Mutating a nanobody against a NifU family protein

The target was a SUF system NifU family Fe-S cluster assembly protein from Candidatus Woesearchaeota, or possibly one domain of it.

Target sequence: MDELYREVLLDHYKNPHNKGIILKPNIHKEDSNPLCGDMVEIFIRLKGEKIENITFEGKGCVISQTSASILTDELKGKTLKDVQNMTREDLLDLIGLQLTPTRVKCAMLPLSAIKKGIIDYEAKK

Starting nanobody sequence: QVQLVESGGGLVQAGGSLRLSCTASGRTVSSYAMAWFRQAPGKEREFLATVTSSGSFTYYMDSVKGRFTISRDKGKNTVYLQMDSLKPEDTAVYYCTARSGSDPTYGYWGQGTQVTVSS

The predicted pose of the binder on its target:
Amino acid sequence: MDELYREVLLDHYKNPHNKGIILKPNIHKEDSNPLCGDMVEIFIRLKGEKIENITFEGKGCVISQTSASILTDELKGKTLKDVQNMTREDLLDLIGLQLTPTRVKCAMLPLSAIKKGIIDYEAKK
Amino acid sequence: QVQLVESGGGLVQAGGSLRLSCTASGRTVSSYAMAWFRQAPGKEREFLATVTSSGSFTYYMDSVKGRFTISRDKGKNTVYLQMDSLKPEDTAVYYCTARSGSDPTYGYWGQGTQVTVSS
């Protein structure tokens, strides 16, 4: 593990960025990982097709919570299309740790929830 | 084998700007995430910013967010750090590094380039 970058990730866990709810969000999605019991809840307010604000709530491992904190920071100002184009590799590049396959699933939970929420939103338009 | 070479360092007055470059040779790094670190005298090496292998996503430490900009070219073998509103506290040796998000730790490092910000 790269100890230098690990401190960045631990700070996101101890001081989560964007943890909370949005009242009357355009997108609201809850998802879970039954293998480890992680749960995440995503709230997005849109301005047009751009993410004006994004927050999360949840319970889970350090990796899933830290992933959500990093993601919500990066996705502000992005379009819904940008988010749908974000790959697993993009997210793992931002997390910056070598993860076991099981921990990759933890890391992916918030992005998967966000993408599912966007799909539900687009289906109702 | 990847060789990384940083350039663009030098002496600048506070409030000024510098643009650092890091060029990879020997092997393409188009599939690697790239990052900048720095090390001031007597301190541990400090992460500053990263850009994904795609070039589409970035992350910055709060201490440099809004002042520093990481980017990479279309060939993805050169990464840049644009440093604006420089402060004496930014004085350090700046290093670029490359890694894959799916596998290795930061395994390739450049030799560093010195940035000195005078008051």

The site was largely helical. The nanobody's CDR2 loop lay against target Glu74, Lys78, Met86, Asp90, Asp93 and Leu94, while its framework covered target Leu4, Tyr5 and Val8. Numbering runs sequentially along each chain and follows no antibody scheme.

All structures and outcomes were computed predictions, and binding was never measured. Each candidate was made by mutating the best design so far and was compared with it.

1. The first candidate carried p.Thr52Lys + p.Thr105His. Thr52 in CDR2 had rested against target Asp90, Asp93 and Leu94, while Thr105 in CDR3 grazed target Asp2. The pair was predicted to bind far worse and was dropped. No reliable pose emerged. Lysine may have been too long for the space, despite the acids nearby, though neither mutation was tested alone.

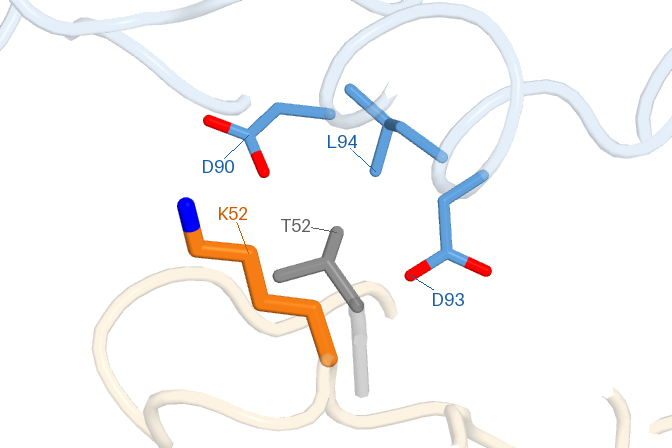
The p.Thr52Lys mutation, old side chain gray and new orange, with target Asp90, Asp93 and Leu94 in blue. In every panel, a dashed line is a polar contact in that particular model; a bond that most other predictions lack is treated as absent in the text.

2. In p.Thr52Ile + p.Ser53Gly, the same threonine changed along with Ser53, whose backbone and side chain both hydrogen-bonded to target Asp93. A large predicted loss left the starting design in place. The nanobody could not be placed with confidence. Both mutations removed a hydroxyl beside the target's aspartates, which plausibly deprived them of polar partners.

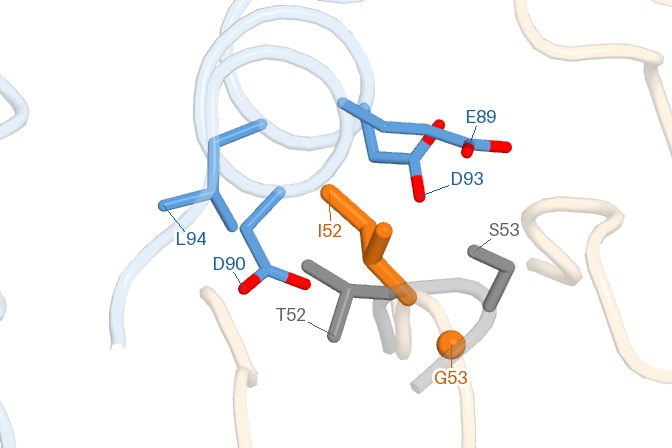
The p.Thr52Ile + p.Ser53Gly variant laid onto the earlier pose, beside target Asp90, Asp93 and Leu94.

3. Next came p.Ser31Lys + p.Arg99Ser. Ser31 in CDR1 had brushed target Glu89, and Arg99 in CDR3 had lightly touched target Asp93 and Gly96. The mutations were predicted to impair binding and were discarded. Lys31 found no lasting partner, Ser99 grazed target Tyr5, and framework Phe37 reached target Met1. Losing a positive charge near an acidic surface may have contributed.

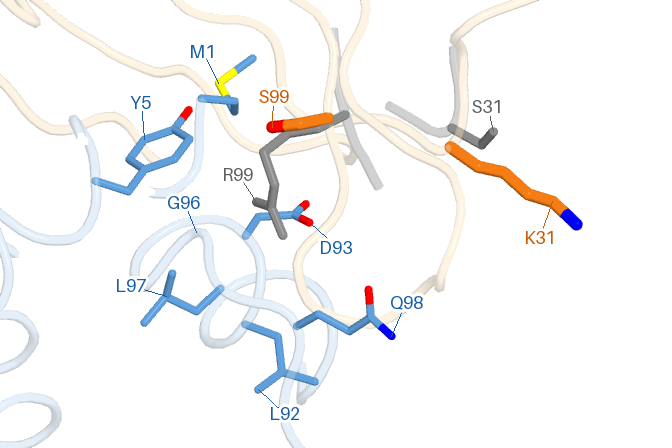
The p.Ser31Lys + p.Arg99Ser mutations, with target Met1, Tyr5, Asp93 and Gly96.

4. The pair p.Thr58Asn + p.Thr105Arg replaced a CDR2 threonine whose backbone hydrogen-bonded to target Glu74 and a CDR3 threonine that skimmed target Asp2. The predicted effect was positive, and both mutations were kept. Asn58 preserved the backbone bond, Arg105 lay against target Asp2, and the backbone of binder Ser56 gained a hydrogen bond to target Lys78. Either better seating of CDR2 or charge attraction could have helped.

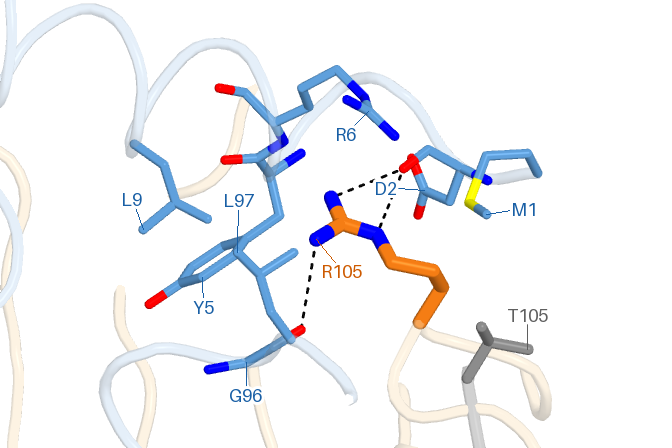
The p.Thr105Arg mutation, with target Met1, Asp2, Tyr5 and Arg6.

5. With p.Phe57Leu + p.Tyr59Arg, two CDR2 aromatics changed. Phe57 had nestled among target Glu74, Lys78, Met86, Asp90 and Leu94, and Tyr59 had touched and hydrogen-bonded to target His12. This candidate was predicted to bind much worse and was set aside. Its pose was uncertain. Leucine may have covered the broad patch less well than a flat ring, although the arginine could also have been responsible.

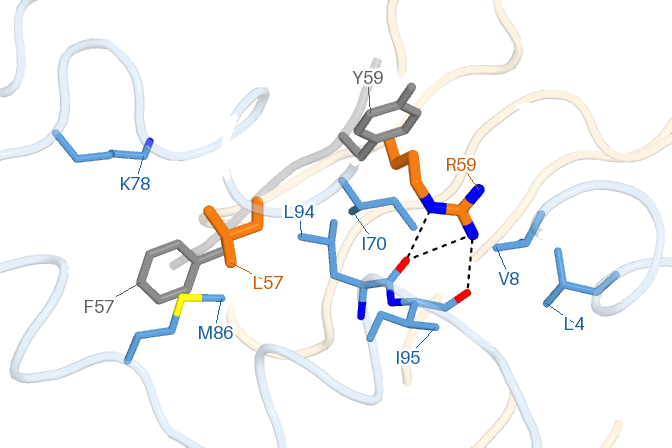
The p.Phe57Leu + p.Tyr59Arg mutations, with target Val8, Ile70, Lys78, Met86 and Leu94.

6. The single mutation p.Arg105Ser removed the CDR3 side chain lying against target Asp2. Predicted binding was essentially unchanged, and Arg105 stayed. Ser105 made no persistent contact, so the arginine's contact appeared dispensable. This pointed to Asn58 as the likelier source of the gain in candidate 4.

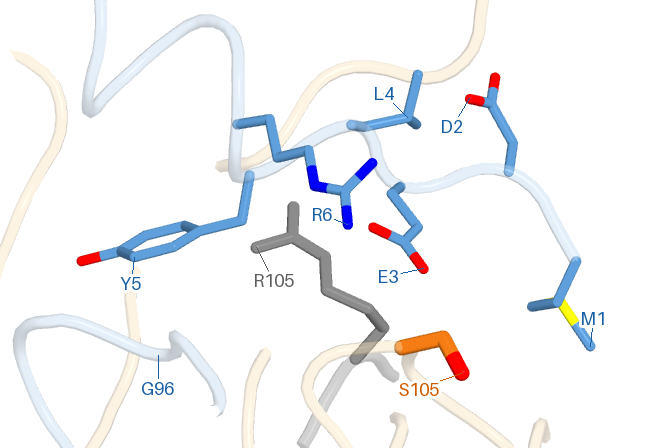
The p.Arg105Ser mutation, with target Met1, Asp2, Glu3 and Tyr5.

7. The mutations p.Phe57Ile + p.Asn58Leu exchanged the ring on the patch around target Met86 and the neighbour whose backbone bonded to target Glu74. The predicted effect was strongly negative, and neither was retained. No dependable complex was modelled. A second aliphatic replacement at position 57 suggested that hydrophobicity alone was insufficient, though another mutation again clouded the reading.

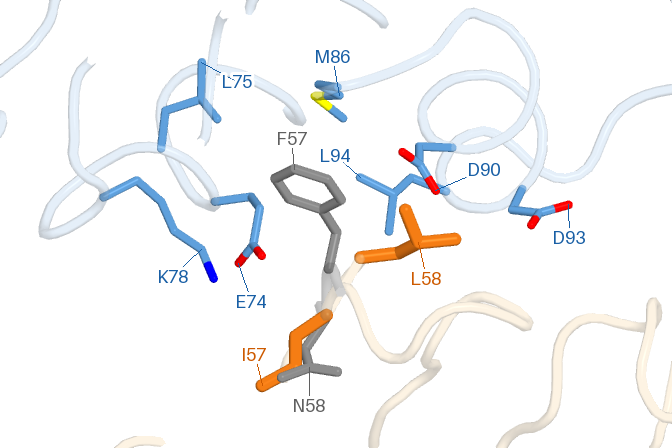
The p.Phe57Ile + p.Asn58Leu variant laid onto the earlier pose, beside target Glu74, Lys78 and Met86.

8. In p.Phe57Tyr + p.Ser102Ala, that same ring acquired a hydroxyl, and a CDR3 serine at the edge of target Gln98 lost one. The result was a predicted loss, so the pair was dropped. Tyr57 kept the ring's contacts and added hydrogen bonds to the backbone of target Asp82 and Met86, while Ala102 still grazed target Gln98. Binder Thr50 met target Leu94 and binder Lys65 paired with target Asp73, but binder Asp62 approached the like charge of target Asp11. That repulsion, or the cost of burying a hydroxyl, may have outweighed the new bonds.

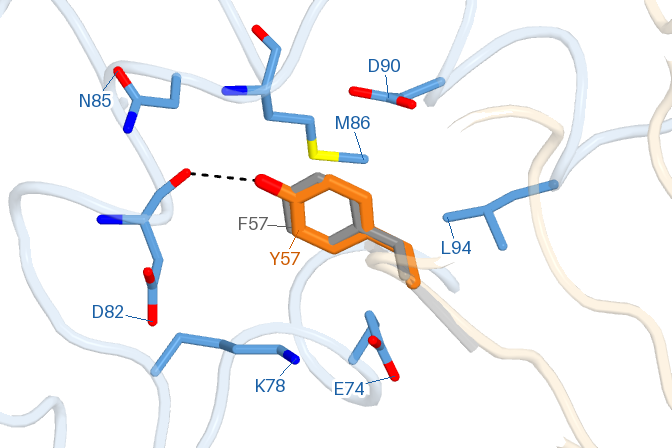
The p.Phe57Tyr mutation, with target Glu74, Lys78, Asp82 and Met86.

9. The next candidate carried p.Ala35Thr + p.Ser56Arg. Ala35 in CDR1 had no stable contact, and Ser56 in CDR2 bonded through its backbone to target Lys78. It was predicted to bind better and became the best design so far. Thr35 hydrogen-bonded to target Tyr5, while Arg56 formed a salt bridge with target Asp90 and a hydrogen bond to the backbone of target Asn85. Binder Phe37, Thr50 and Arg99 gained contacts with target Tyr5, Leu94 and Met1, respectively, though Arg99 lost a bond to the backbone of target Asp93. Both new side chains found complementary partners, so either may have helped.

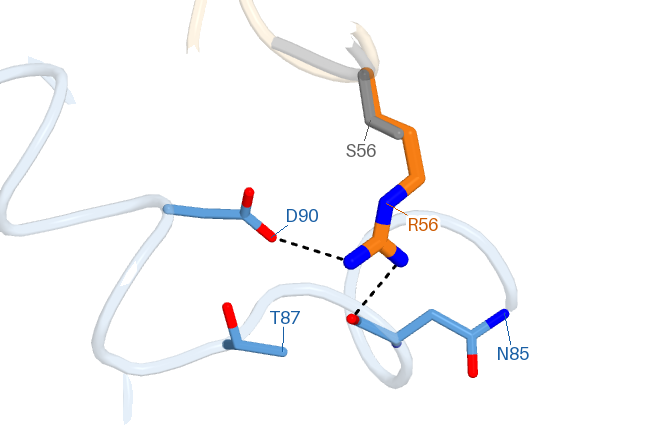
The p.Ser56Arg mutation, with target Asn85, Thr87 and Asp90.

10. The pair p.Thr52Tyr + p.Ser100Asn altered the threonine against target Asp90, Asp93 and Leu94, and a CDR3 serine that just reached target Asp93. It was predicted to impair binding severely and was discarded. No trustworthy pose was found. Like lysine and isoleucine, tyrosine is larger than threonine, which suggested limited room at position 52.

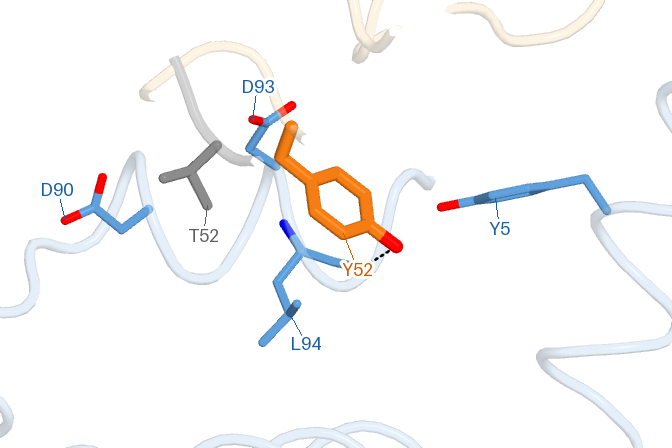
The p.Thr52Tyr mutation, with target Tyr5, Asp90, Asp93 and Leu94.

11. Then came p.Phe57Lys + p.Pro104Tyr. Phe57 had contacted target Glu74, Lys78, Met86 and Asp90, and Pro104 in CDR3 had leaned on target Leu97 and Gln98. The predicted loss was large, and both original residues stayed. The binding arrangement was unresolved. A flexible, charged chain probably substituted poorly for the ring, and removing proline may also have loosened CDR3.

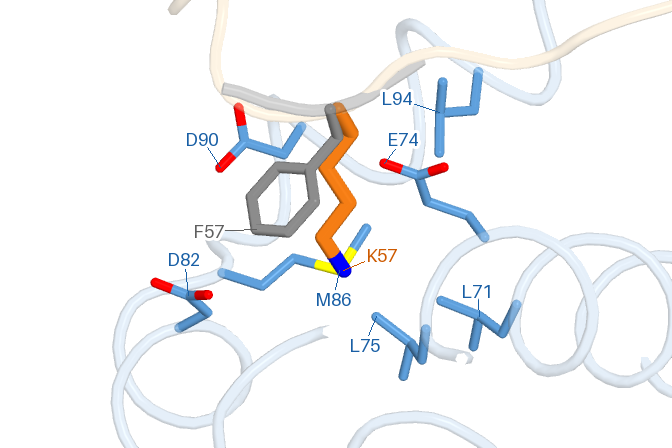
The p.Phe57Lys mutation laid onto the earlier pose, beside target Glu74, Leu75, Met86 and Asp90.

12. In p.Tyr59Trp + p.Arg99Tyr, the outgoing tyrosine had touched target Val8, His12 and Ile70, hydrogen-bonding to the histidine. The arginine had touched target Met1 and formed a salt bridge with target Asp2. The candidate was predicted to bind far worse and was rejected. Trp59 kept the packing without the hydrogen bond. Tyr99 bonded to target Tyr5 and the backbone of target Asp93, and binder Asp62 bonded to target His17. These additions apparently could not offset the lost salt bridge or the extra bulk at position 59.

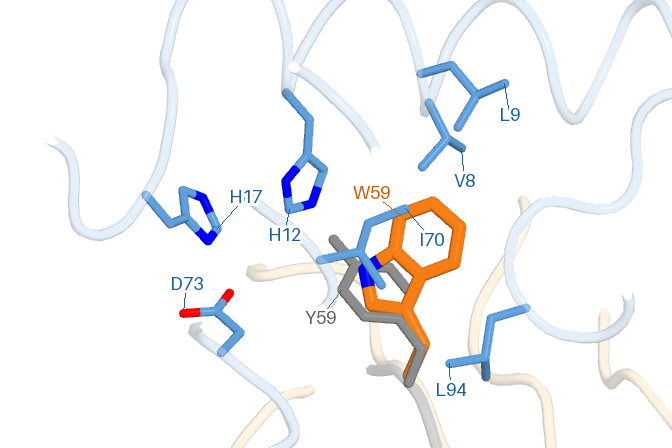
The p.Tyr59Trp mutation, with target Val8, His12, His17 and Ile70.

13. On its own, p.Ser100Asn changed the serine lightly touching target Asp93. The predicted effect was neutral, and Ser100 remained. Asn100 made the same marginal contact, and binder Asp62 gained a hydrogen bond to target His17. Since the asparagine was tolerated, Tyr52 was the probable cause of the loss in candidate 10.

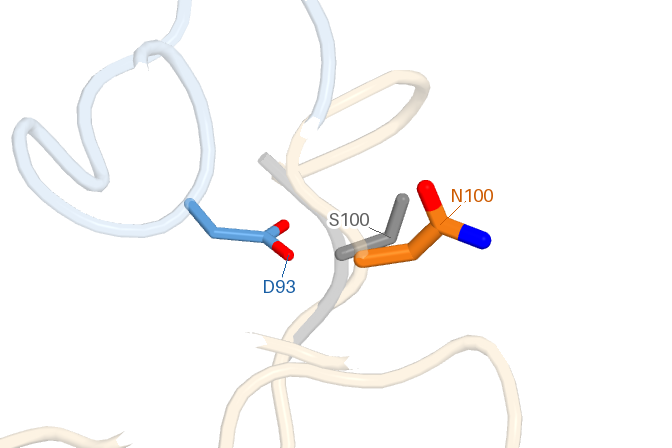
The p.Ser100Asn mutation, with target Asp93.

14. The mutation p.Tyr59Ser removed the CDR2 ring that contacted target Val8, His12 and Ile70, along with its hydrogen bond to the histidine. It was predicted to improve binding and was carried forward. Ser59 only grazed target Leu94, which binder Thr50 no longer rested against. Binder Asp62 bonded to target His17, but that bond had appeared in candidates 12 and 13 without a gain. The contacts did not explain the result, though a smaller residue may have eased crowding.

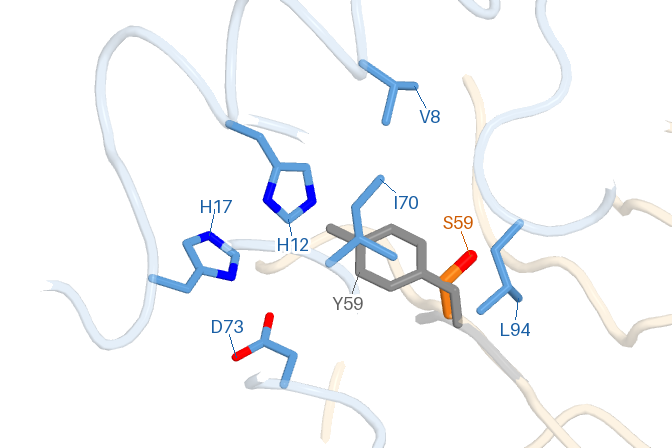
The p.Tyr59Ser mutation, with target Val8, His12, Ile70 and Leu94.

15. The pair p.Ser54Val + p.Gly101Arg changed a CDR2 serine hydrogen-bonded to target Asp90 and a CDR3 glycine whose backbone bonded to target Asp93. A large predicted loss ruled it out. Val54 scarcely reached target Asp90, while Arg101 lay on target Glu89 and formed a salt bridge with target Asp93. The two original hydrogen bonds were perhaps worth more than an added charge pair.

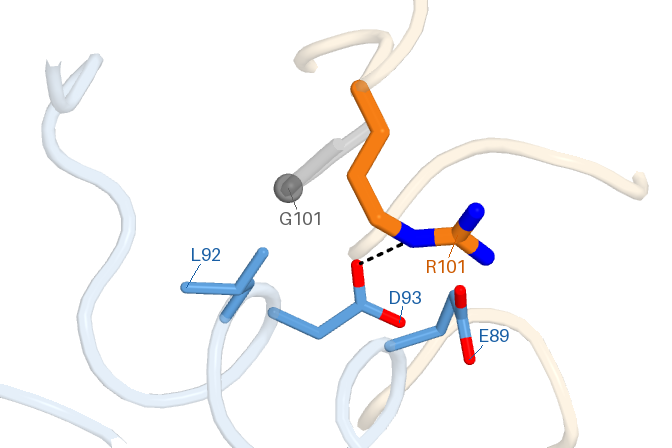
The p.Gly101Arg mutation, with target Glu89, Leu92 and Asp93.

16. Both mutations in p.Arg99Tyr + p.Gly101Leu fell in CDR3, where Arg99 had engaged target Met1 and Asp2, and Gly101 had bonded to target Asp93. The predicted effect was sharply negative, and neither was kept. Tyr99 touched target Met1 and Gly96, and Leu101 touched target Leu92 and Gln98, but the salt bridge and backbone bond vanished. Binder Arg56 also lost its bond to target Lys78, and binder Pro104 left target Gln98. The new side chains may have shifted the loops while trading away polar contacts.

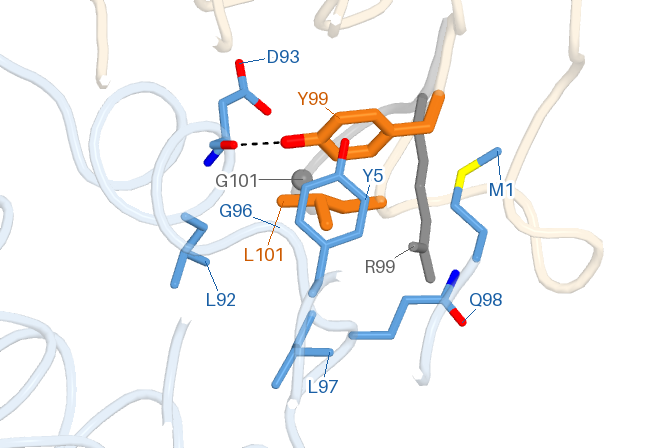
The p.Arg99Tyr + p.Gly101Leu mutations, with target Met1, Leu92, Asp93, Gly96 and Gln98.

17. In p.Ser31Glu + p.Asn58Arg, the CDR1 serine had brushed target Glu89 and the CDR2 asparagine had bonded through its backbone to target Glu74. The candidate was predicted to bind about as well and was not adopted. Glu31 had no steady partner. Arg58 kept the bond despite lying near the like charge of target Lys78, probably because a backbone contact can survive a change of side chain.

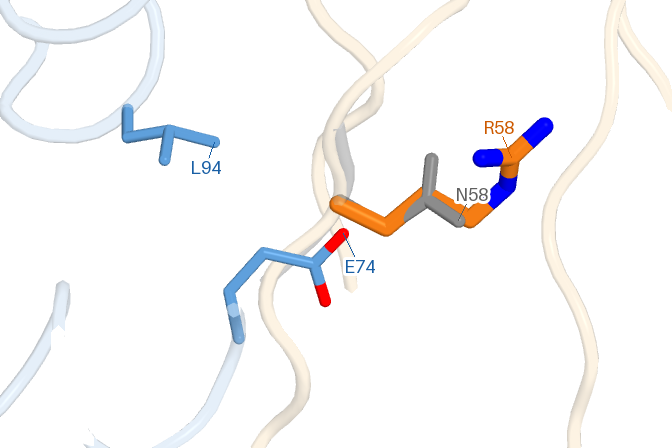
The p.Asn58Arg mutation, with target Glu74 and Leu94.

The best design overall was candidate 14, carrying p.Ala35Thr + p.Ser56Arg + p.Thr58Asn + p.Tyr59Ser + p.Thr105Arg. It was predicted to bind far better than the starting nanobody, with a confidently modelled interface.

Final sequence: QVQLVESGGGLVQAGGSLRLSCTASGRTVSSYAMTWFRQAPGKEREFLATVTSSGRFNSYMDSVKGRFTISRDKGKNTVYLQMDSLKPEDTAVYYCTARSGSDPRYGYWGQGTQVTVSS

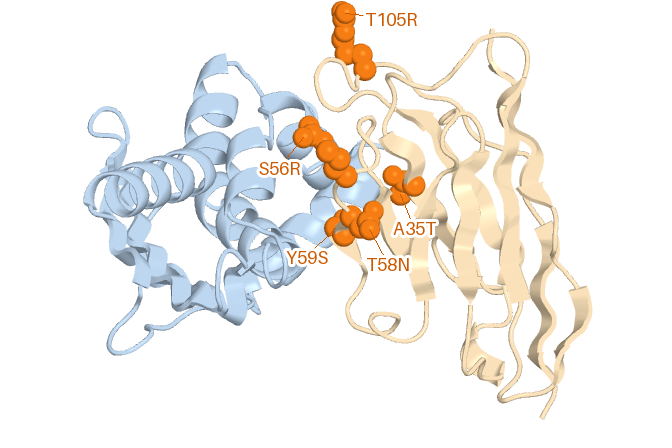
The whole final complex, with the target pale blue, the nanobody pale orange and side chains differing from the start as orange spheres.

Against this target, the predictions favored a binder anchored by CDR2. That meant small hydroxyl-bearing residues at positions 52 to 54 against target Asp90 and Asp93, phenylalanine at 57 on the patch around target Met86, and a backbone bond from position 58 to target Glu74. Serine was preferred to tyrosine at 59. Arg56 and Thr35, reaching target Asp90 and Tyr5 respectively, were favored as a pair.

In CDR3, the predictions favored keeping Arg99 beside target Asp2 and Gly101 beside target Asp93, while positions 100 and 105 tolerated the single mutations tried. Framework Phe37, Arg45, Phe47 and Trp109 covered the target's N-terminal segment but were never varied. The predictions argued against enlarging position 52 and, on the evidence of paired mutations only, against replacing Phe57, Arg99 or Gly101 or removing the hydroxyls at 53 and 54. New contacts often failed to bring a predicted gain when they came at the expense of these features.